The target is a DUF3368 domain-containing protein from Cyanophyceae.

Target sequence: MLIKRVIINSSPLIVLFKSKQTDLLPQLFDEILVPGAVWDEVTAGRKNDVAATGLMKVSWAQRIEMTEISPEVLAWDLGKGESAVLGLALKKPGFAVIIDDRAARRCAQSFGVVTMLF

Starting binder sequence: SENSKIIRKVISYAEKKAPKTKDPKEKEFYQKFIERLKSMDNVDAVEEIIQFVLNFARGFADEFLNQ

The predicted pose of the binder on its target:
């Protein structure tokens, strides 16, 4: 199955900025969603942080606010960013998630959400 | 196929970036990345590409933090 739409968590996004590989994301994907909680976590860093400044400059990242996260996701007691990513994925069935946390990956798999990474 | 088109697009991306890097670790990454891309099956290319890049990115970030 060809994946064109993704929701990305903080950790993979930060390492892609630090390794200078974020430009790969628009080469692979047509839509790249970043939940508000993830956006805030990435941009909360120092003013000279490559990821914080880089996220605010790119045109391809779409900030999506979450007003409510499904209790089914909240029951997994994940981090704030992971909960936002999975909560958004449940509302957008055509999106895969890019996450690296083991519990978050298992949560995604339990709901049939396509995951990429570790 | 769509996977073949994505692989060719990412090879072009890597070939454009490789000459611009001076870091020996980045040069080695692009060499291995292009080799992998050229040998890659036309199945789940996007997943494999992202996994390859993030494995590199994680290693790069860890070394940076240890300095």
């Amino acid at each position: 199955m060809l994946i064109k739409r993704v929701i990305i968590n903080s950790s993979p996004l930060i390492v892609l900025f630090k390794s200078k590989q974020t430009d790969l994301l628009p080469q692979l994907f047509d839509e790249i969603l970043v939940p508000g909680a993830v956006w805030d976590e990435v941009t909360a860093g120092r003013k000279n942080d490559v990821a914080a400044t880089g996220l605010m400059k790119v045109s391809w990242a779409q900030r999506i606010e979450m007003t409510e996260i499904s209790p089914e996701v909240l029951a997994w007691d994940l981090g704030k960013g992971e909960s936002a990513v999975l909560g958004l994925a449940l509302k957008k069935p055509g999106f895969a998630v890019i996450i690296d946390d083991r519990a978050a990956r298992r949560c995604a798999q339990s709901f049939g959400v396509v995951t990429m990474l570790f | 196929s769509e996977n073949s088109k994505i692989i060719r697009k990412v090879i072009s991306y890597a070939e454009k970036k490789a000459p611009k890097t001076k870091d020996p670790k980045e040069k080695e990454f692009y060499q291995k990345f292009i080799e992998r891309l050229k040998s890659m099956d036309n199945v789940d290319a996007v997943e494999e590409i992202i996994q390859f890049v993030l494995n590199f990115a994680r290693g790069f970030a860890d070394e940076f933090l240890n300095q």

Every structure here comes from a prediction model and every outcome from its rating of the interface, so both are computed rather than measured.

## Design 1

What does E to K at position 47, in the binder's third helix, do? Predicted binding is about the same. E47 rests against the target's M116, whereas the lysine only grazes target T115. Since the charge can be reversed, this site probably contributes little. The starting design remains the incumbent, the best so far.

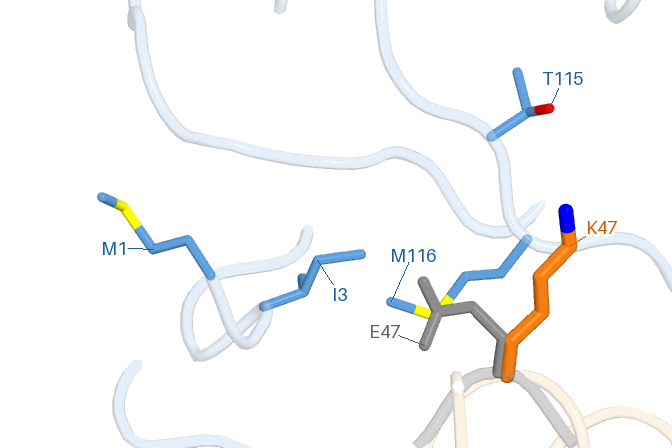
E to K at position 47, with the old side chain in gray, the new one in orange and target residues, including T115 and M116, in blue. Throughout, dashed lines are the polar contacts of just the one model drawn; the text counts only contacts that most of the models share.

## Design 2

How does E47's helix take F to Y at position 60? The design ranks better and becomes the incumbent. F60 lies against the target's K18 and S19. The tyrosine keeps only the S19 contact, while binder I50 picks up target M116. A ring with a hydroxyl plausibly suits this polar patch, though the local contacts do not explain the gain.

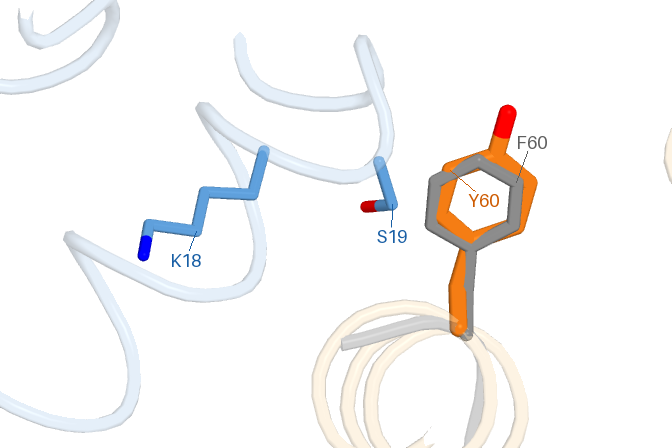
F to Y at position 60, with target K18 and S19.

## Design 3

What follows from A to V at position 61, next door? Computed binding goes up, and the valine is carried forward. Alanine touches only the target's V15, but valine also reaches target K18, suggesting that its extra methyl groups fill spare room. Polar contacts shift as well: binder K17 gains a salt bridge to target D23, and binder E26 a hydrogen bond to target Q21.

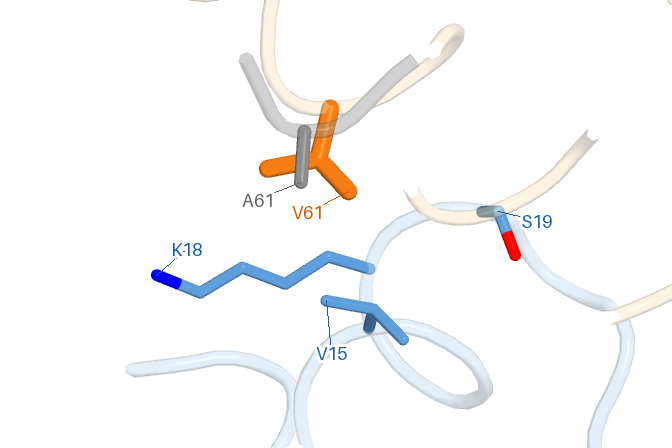
A to V at position 61, with target V15, K18 and S19.

## Design 4

How does Y to K at position 60 fare? Predicted binding is much weaker, so the tyrosine stays. In the incumbent, Y60 sits on the target's S19 and hydrogen-bonds to target K20, while the lysine finds no lasting contact. A flexible, positive side chain likely makes a poor replacement for a flat ring beside the target's own lysines.

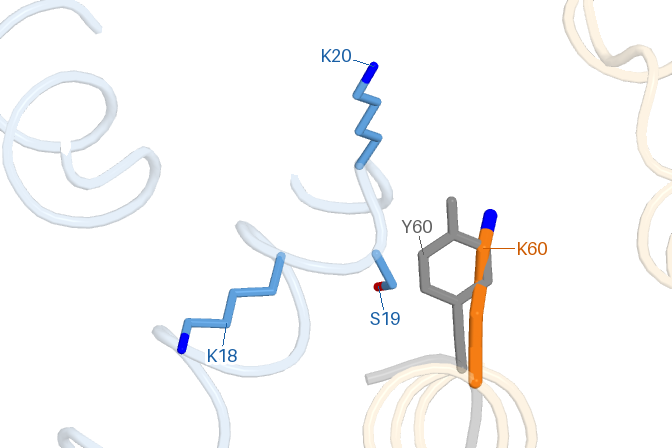
Y to K at position 60, with target K18, S19 and K20.

## Design 5

What is the effect of V to A at position 46, early in the third helix? It is predicted to impair binding and is dropped. Both residues touch the target's F29, but alanine presumably covers less of the ring. Distant polar contacts also rearrange, with binder K17 losing its salt bridge to target D23.

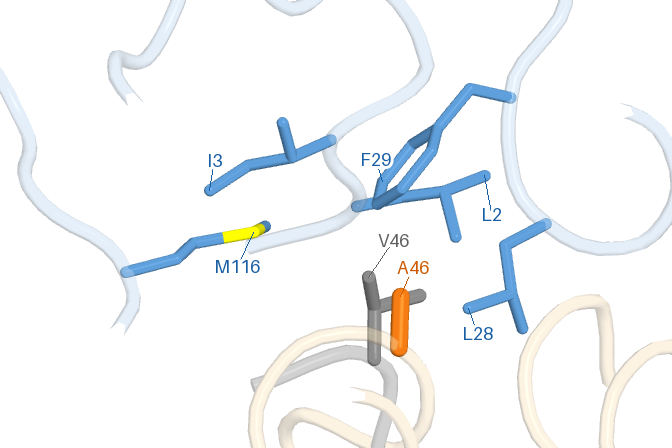
V to A at position 46, with target L28, F29 and M116.

## Design 6

Where does E to P at position 26, in the binder's second helix, rank? It ranks worse, and the glutamate is kept. E26 forms a salt bridge with the target's K20 and a hydrogen bond with target Q21, but proline has no stable partner on the target. The cost may come from losing a polar side chain, or from proline constraining the helix backbone.

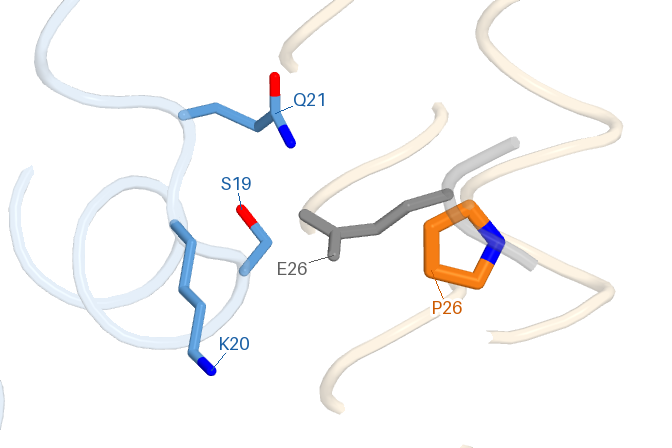
E to P at position 26, with target K20 and Q21.

## Design 7

What happens with I to D at position 6, in the first helix? Computed binding goes down sharply, and the incumbent stands. I6 leans on the target's L2. The aspartate lies against target L28 instead, and binder E2 also loses its contact with target L2. Placing a charge among leucines is probably costly, because they cannot replace the water it sheds.

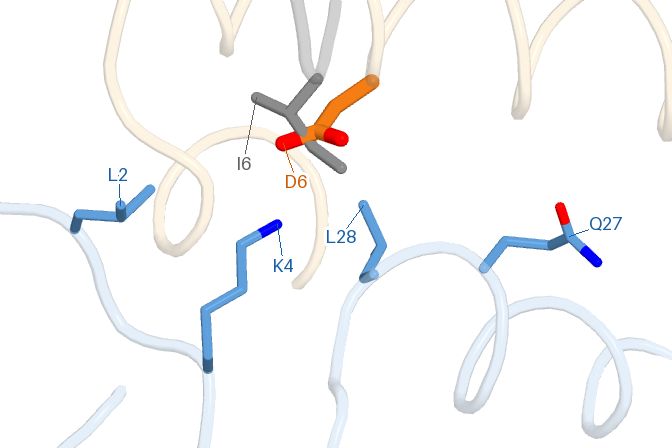
I to D at position 6, with target L2 and L28.

## Design 8

How does the third helix respond to I to A at position 50? The design ranks far worse and is set aside. Alanine still touches the target's L28 and F29, as isoleucine does, but the binder's first helix loses contacts with target L24 and Q27. The larger side chain seems to fill a hydrophobic space that determines how the whole binder sits.

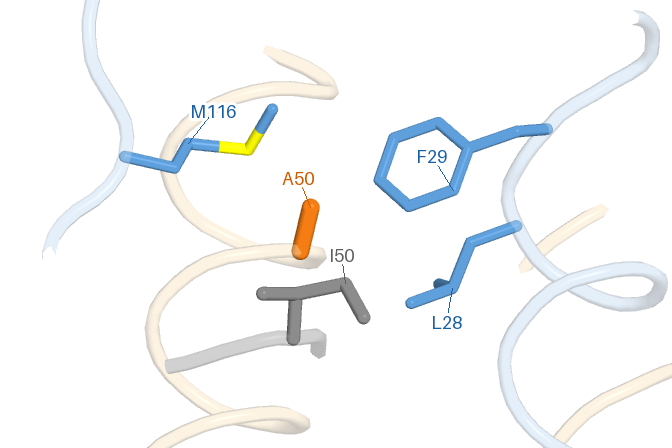
I to A at position 50, with target L28, F29 and M116 and the old binder laid onto the new pose.

## Design 9

What comes of K to F at position 17, in the first helix? Predicted binding is far weaker, so the lysine is retained. K17 pairs with the target's D23 in a salt bridge, which phenylalanine cannot form. The model cannot place the variant with confidence, so its contacts are unknown, but a nonpolar ring is likely a poor match for this charged spot.

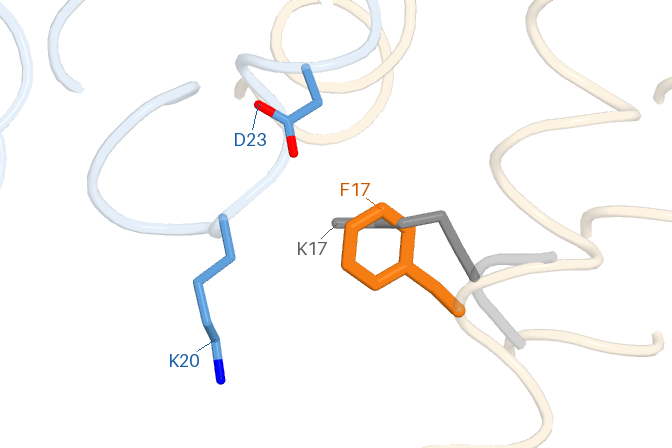
K to F at position 17, with target K20 and D23 and the variant laid onto the earlier design's pose.

## Design 10

What does Y to W at position 13, one helical turn earlier, do? It is predicted to improve binding and gives a new incumbent. Both rings lie across the target's D23, L24 and Q27, but the hydrogen bond moves from the backbone of target L24 to D23. Binder K17 and Y30 also settle against target D23 and Q21, respectively. Tryptophan's broader ring probably covers this mixed surface more fully while still supplying a hydrogen-bond donor.

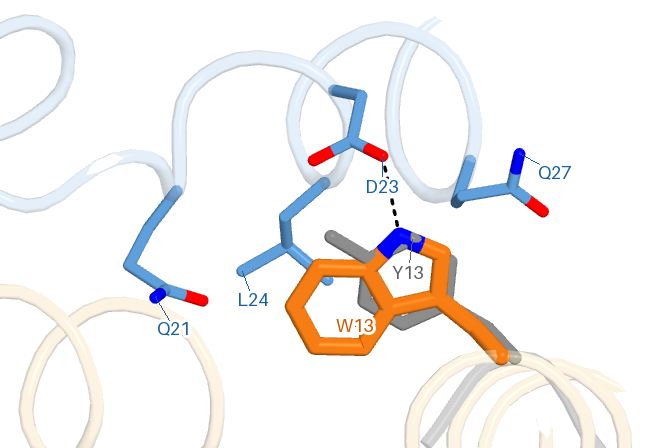
Y to W at position 13, with target Q21, D23, L24 and Q27.

## Design 11

How does W to K at position 13 compare? Computed binding goes down steeply, and the tryptophan stays. W13 both covers the target's D23, L24 and Q27 and hydrogen-bonds to D23, whereas the lysine variant yields no reliable arrangement of the complex. Lysine could in principle pair with that aspartate, so the missing ring surface is the likelier cause.

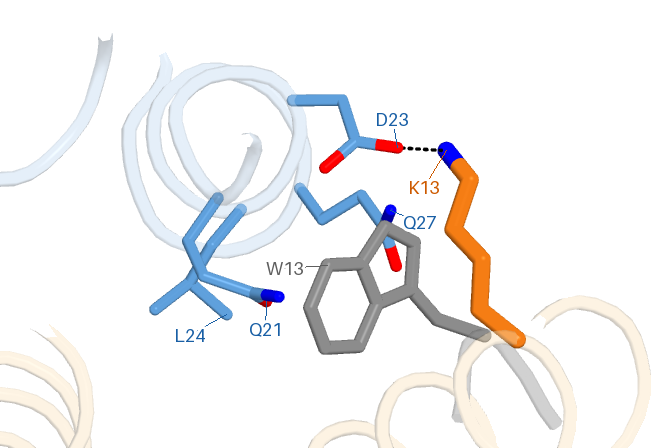
W to K at position 13, with target D23, L24 and Q27.

## Design 12

What about I to V at position 6? The ranking is essentially level, and the isoleucine is kept. Valine gives up the contact with the target's L2 and only brushes target L28. Set beside the aspartate result, this suggests that nonpolar character matters more here than the L2 contact itself.

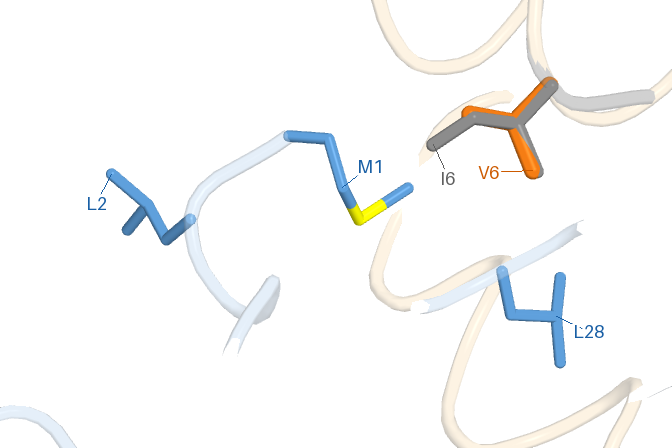
I to V at position 6, with target L2 and L28.

## Design 13

Where does W to R at position 13 leave the binder? Predicted binding is weaker, and the incumbent holds. Arginine keeps tryptophan's contacts with the target's L24 and Q27, forms a salt bridge with target D23 and hydrogen-bonds to target Q21. However, binder E26 loses its hydrogen bond to Q21, and binder Y30 its packing there. Arginine's flat tip may partly imitate a ring, which would explain why it costs less than lysine.

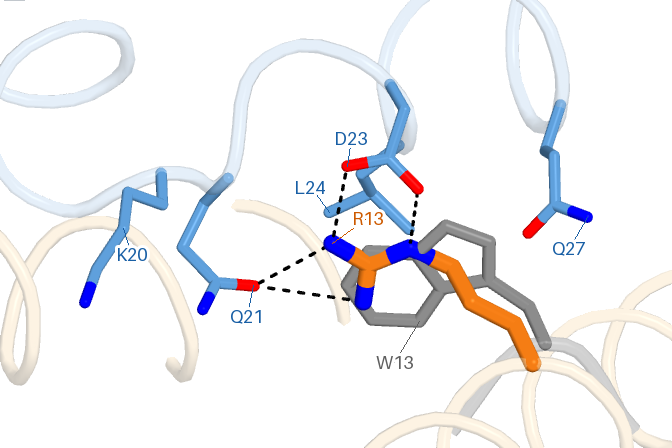
W to R at position 13, with target Q21, D23, L24 and Q27.

## Design 14

What is the result of K to R at position 9, in the first helix? Computed binding holds roughly steady, and the lysine remains. Both residues hydrogen-bond to the backbone of the target's Q27, though only lysine also packs against that residue. Either long, positive donor appears to serve.

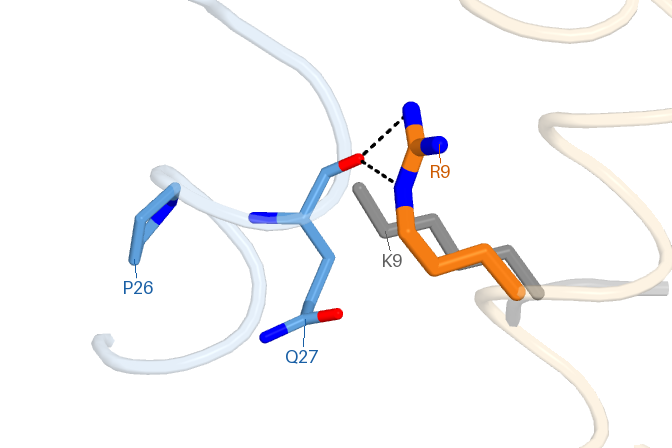
K to R at position 9, with target P26 and Q27.

## Design 15

How does E to Q at position 26 rank? It is about even with the incumbent and is not adopted. Glutamine trades the links to the target's K20 and Q21 for a hydrogen bond to the backbone of target S19. The salt bridge therefore looks dispensable, and proline's penalty more likely reflects backbone strain or the loss of all polar contact.

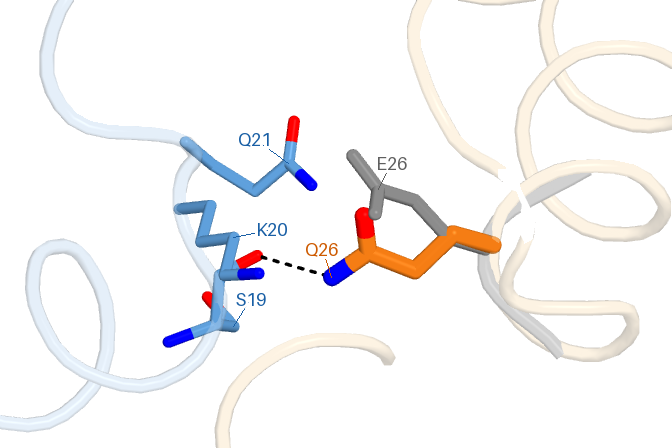
E to Q at position 26, with target S19, K20 and Q21.

## Design 16

What does Y to N at position 60 bring? It is predicted to impair binding severely, so the tyrosine is retained. Y60 spans the target's K18 and S19 and hydrogen-bonds to target K20, while the short asparagine hardly reaches S19. Polarity alone seems insufficient: phenylalanine and tyrosine both outperform lysine and asparagine, which points to a need for the ring.

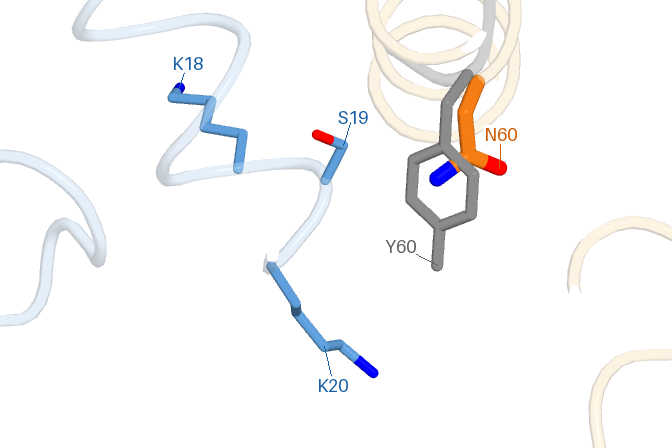
Y to N at position 60, with target K18, S19 and K20.

## Design 17

What happens with F to Y at position 56, in the third helix? Predicted binding is little changed, and the phenylalanine stays. Either ring rests on the target's Q21, and the hydroxyl finds no partner on the target. Binder E26 and Y60 both lose their polar links to target K20, hinting that these add little.

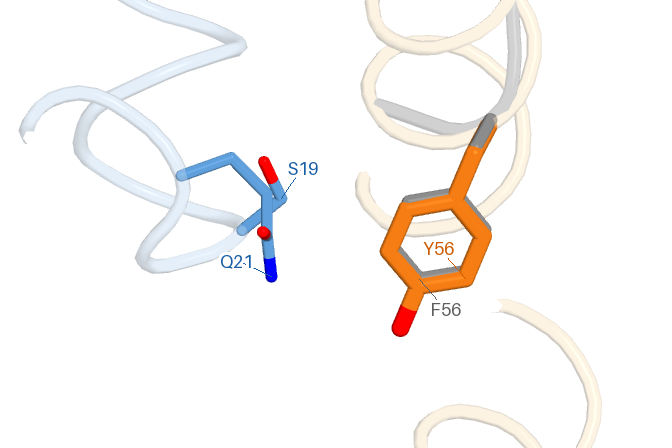
F to Y at position 56, with target S19 and Q21.

## Design 18

How does I to L at position 50 fare? It ranks about the same, leaving the incumbent in place. Leucine keeps isoleucine's contacts with the target's L28, F29 and M116 and also reaches target I98 and F118. Given the alanine result, the site appears to need hydrophobic bulk, with no evident reward for the added reach.

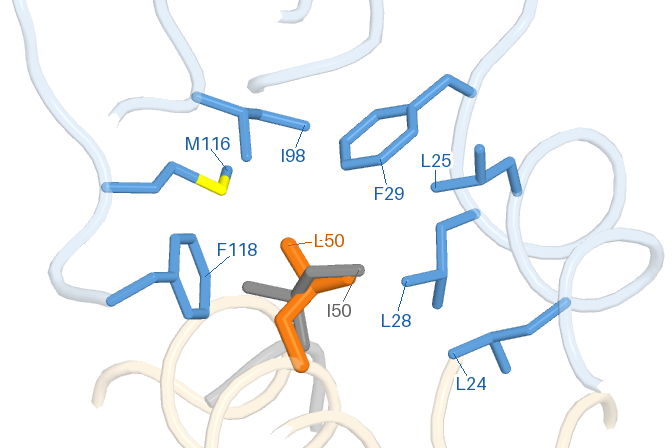
I to L at position 50, with target L28, F29, I98, M116 and F118.

## The best design

Design 10 is the best overall and ranks far better than the start. It carries F to Y at position 60, A to V at position 61 and Y to W at position 13.

Final binder sequence: SENSKIIRKVISWAEKKAPKTKDPKEKEFYQKFIERLKSMDNVDAVEEIIQFVLNFARGYVDEFLNQ

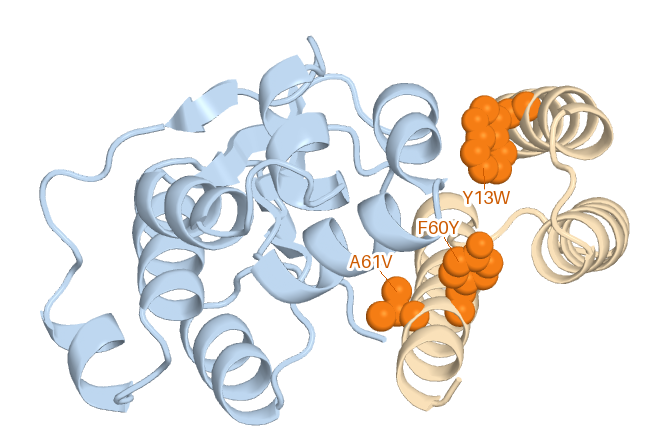
The whole final complex, with the target in pale blue, the binder in pale orange and the side chains that differ from the start as orange spheres.

## What the target wants

The predictions favor a hydrophobic third helix laid along the target. Binder position 50 needs bulk, either isoleucine or leucine, against target L28 and F29. Valine is preferred to alanine at position 46, by target F29, and at position 61, by target V15 and K18. Binder I49, V53, L54 and A57 extend this packing, and R58 pairs with target D100, but these five are untested.

On the more polar parts of the surface, the predictions favor aromatic rings that can also hydrogen-bond: tryptophan at binder position 13, over target D23, L24 and Q27, and tyrosine at position 60, by target K18, S19 and K20. They also favor lysine at position 17, next to target D23, and a nonpolar residue at position 6. Positions 9, 26 and 56 accept the conservative substitutions tried, and position 47 tolerates a charge reversal.

The changes to avoid are those that lower computed binding: alanine at position 46 or 50, aspartate at 6, phenylalanine at 17, proline at 26, and polar or charged side chains in place of the rings at 13 and 60.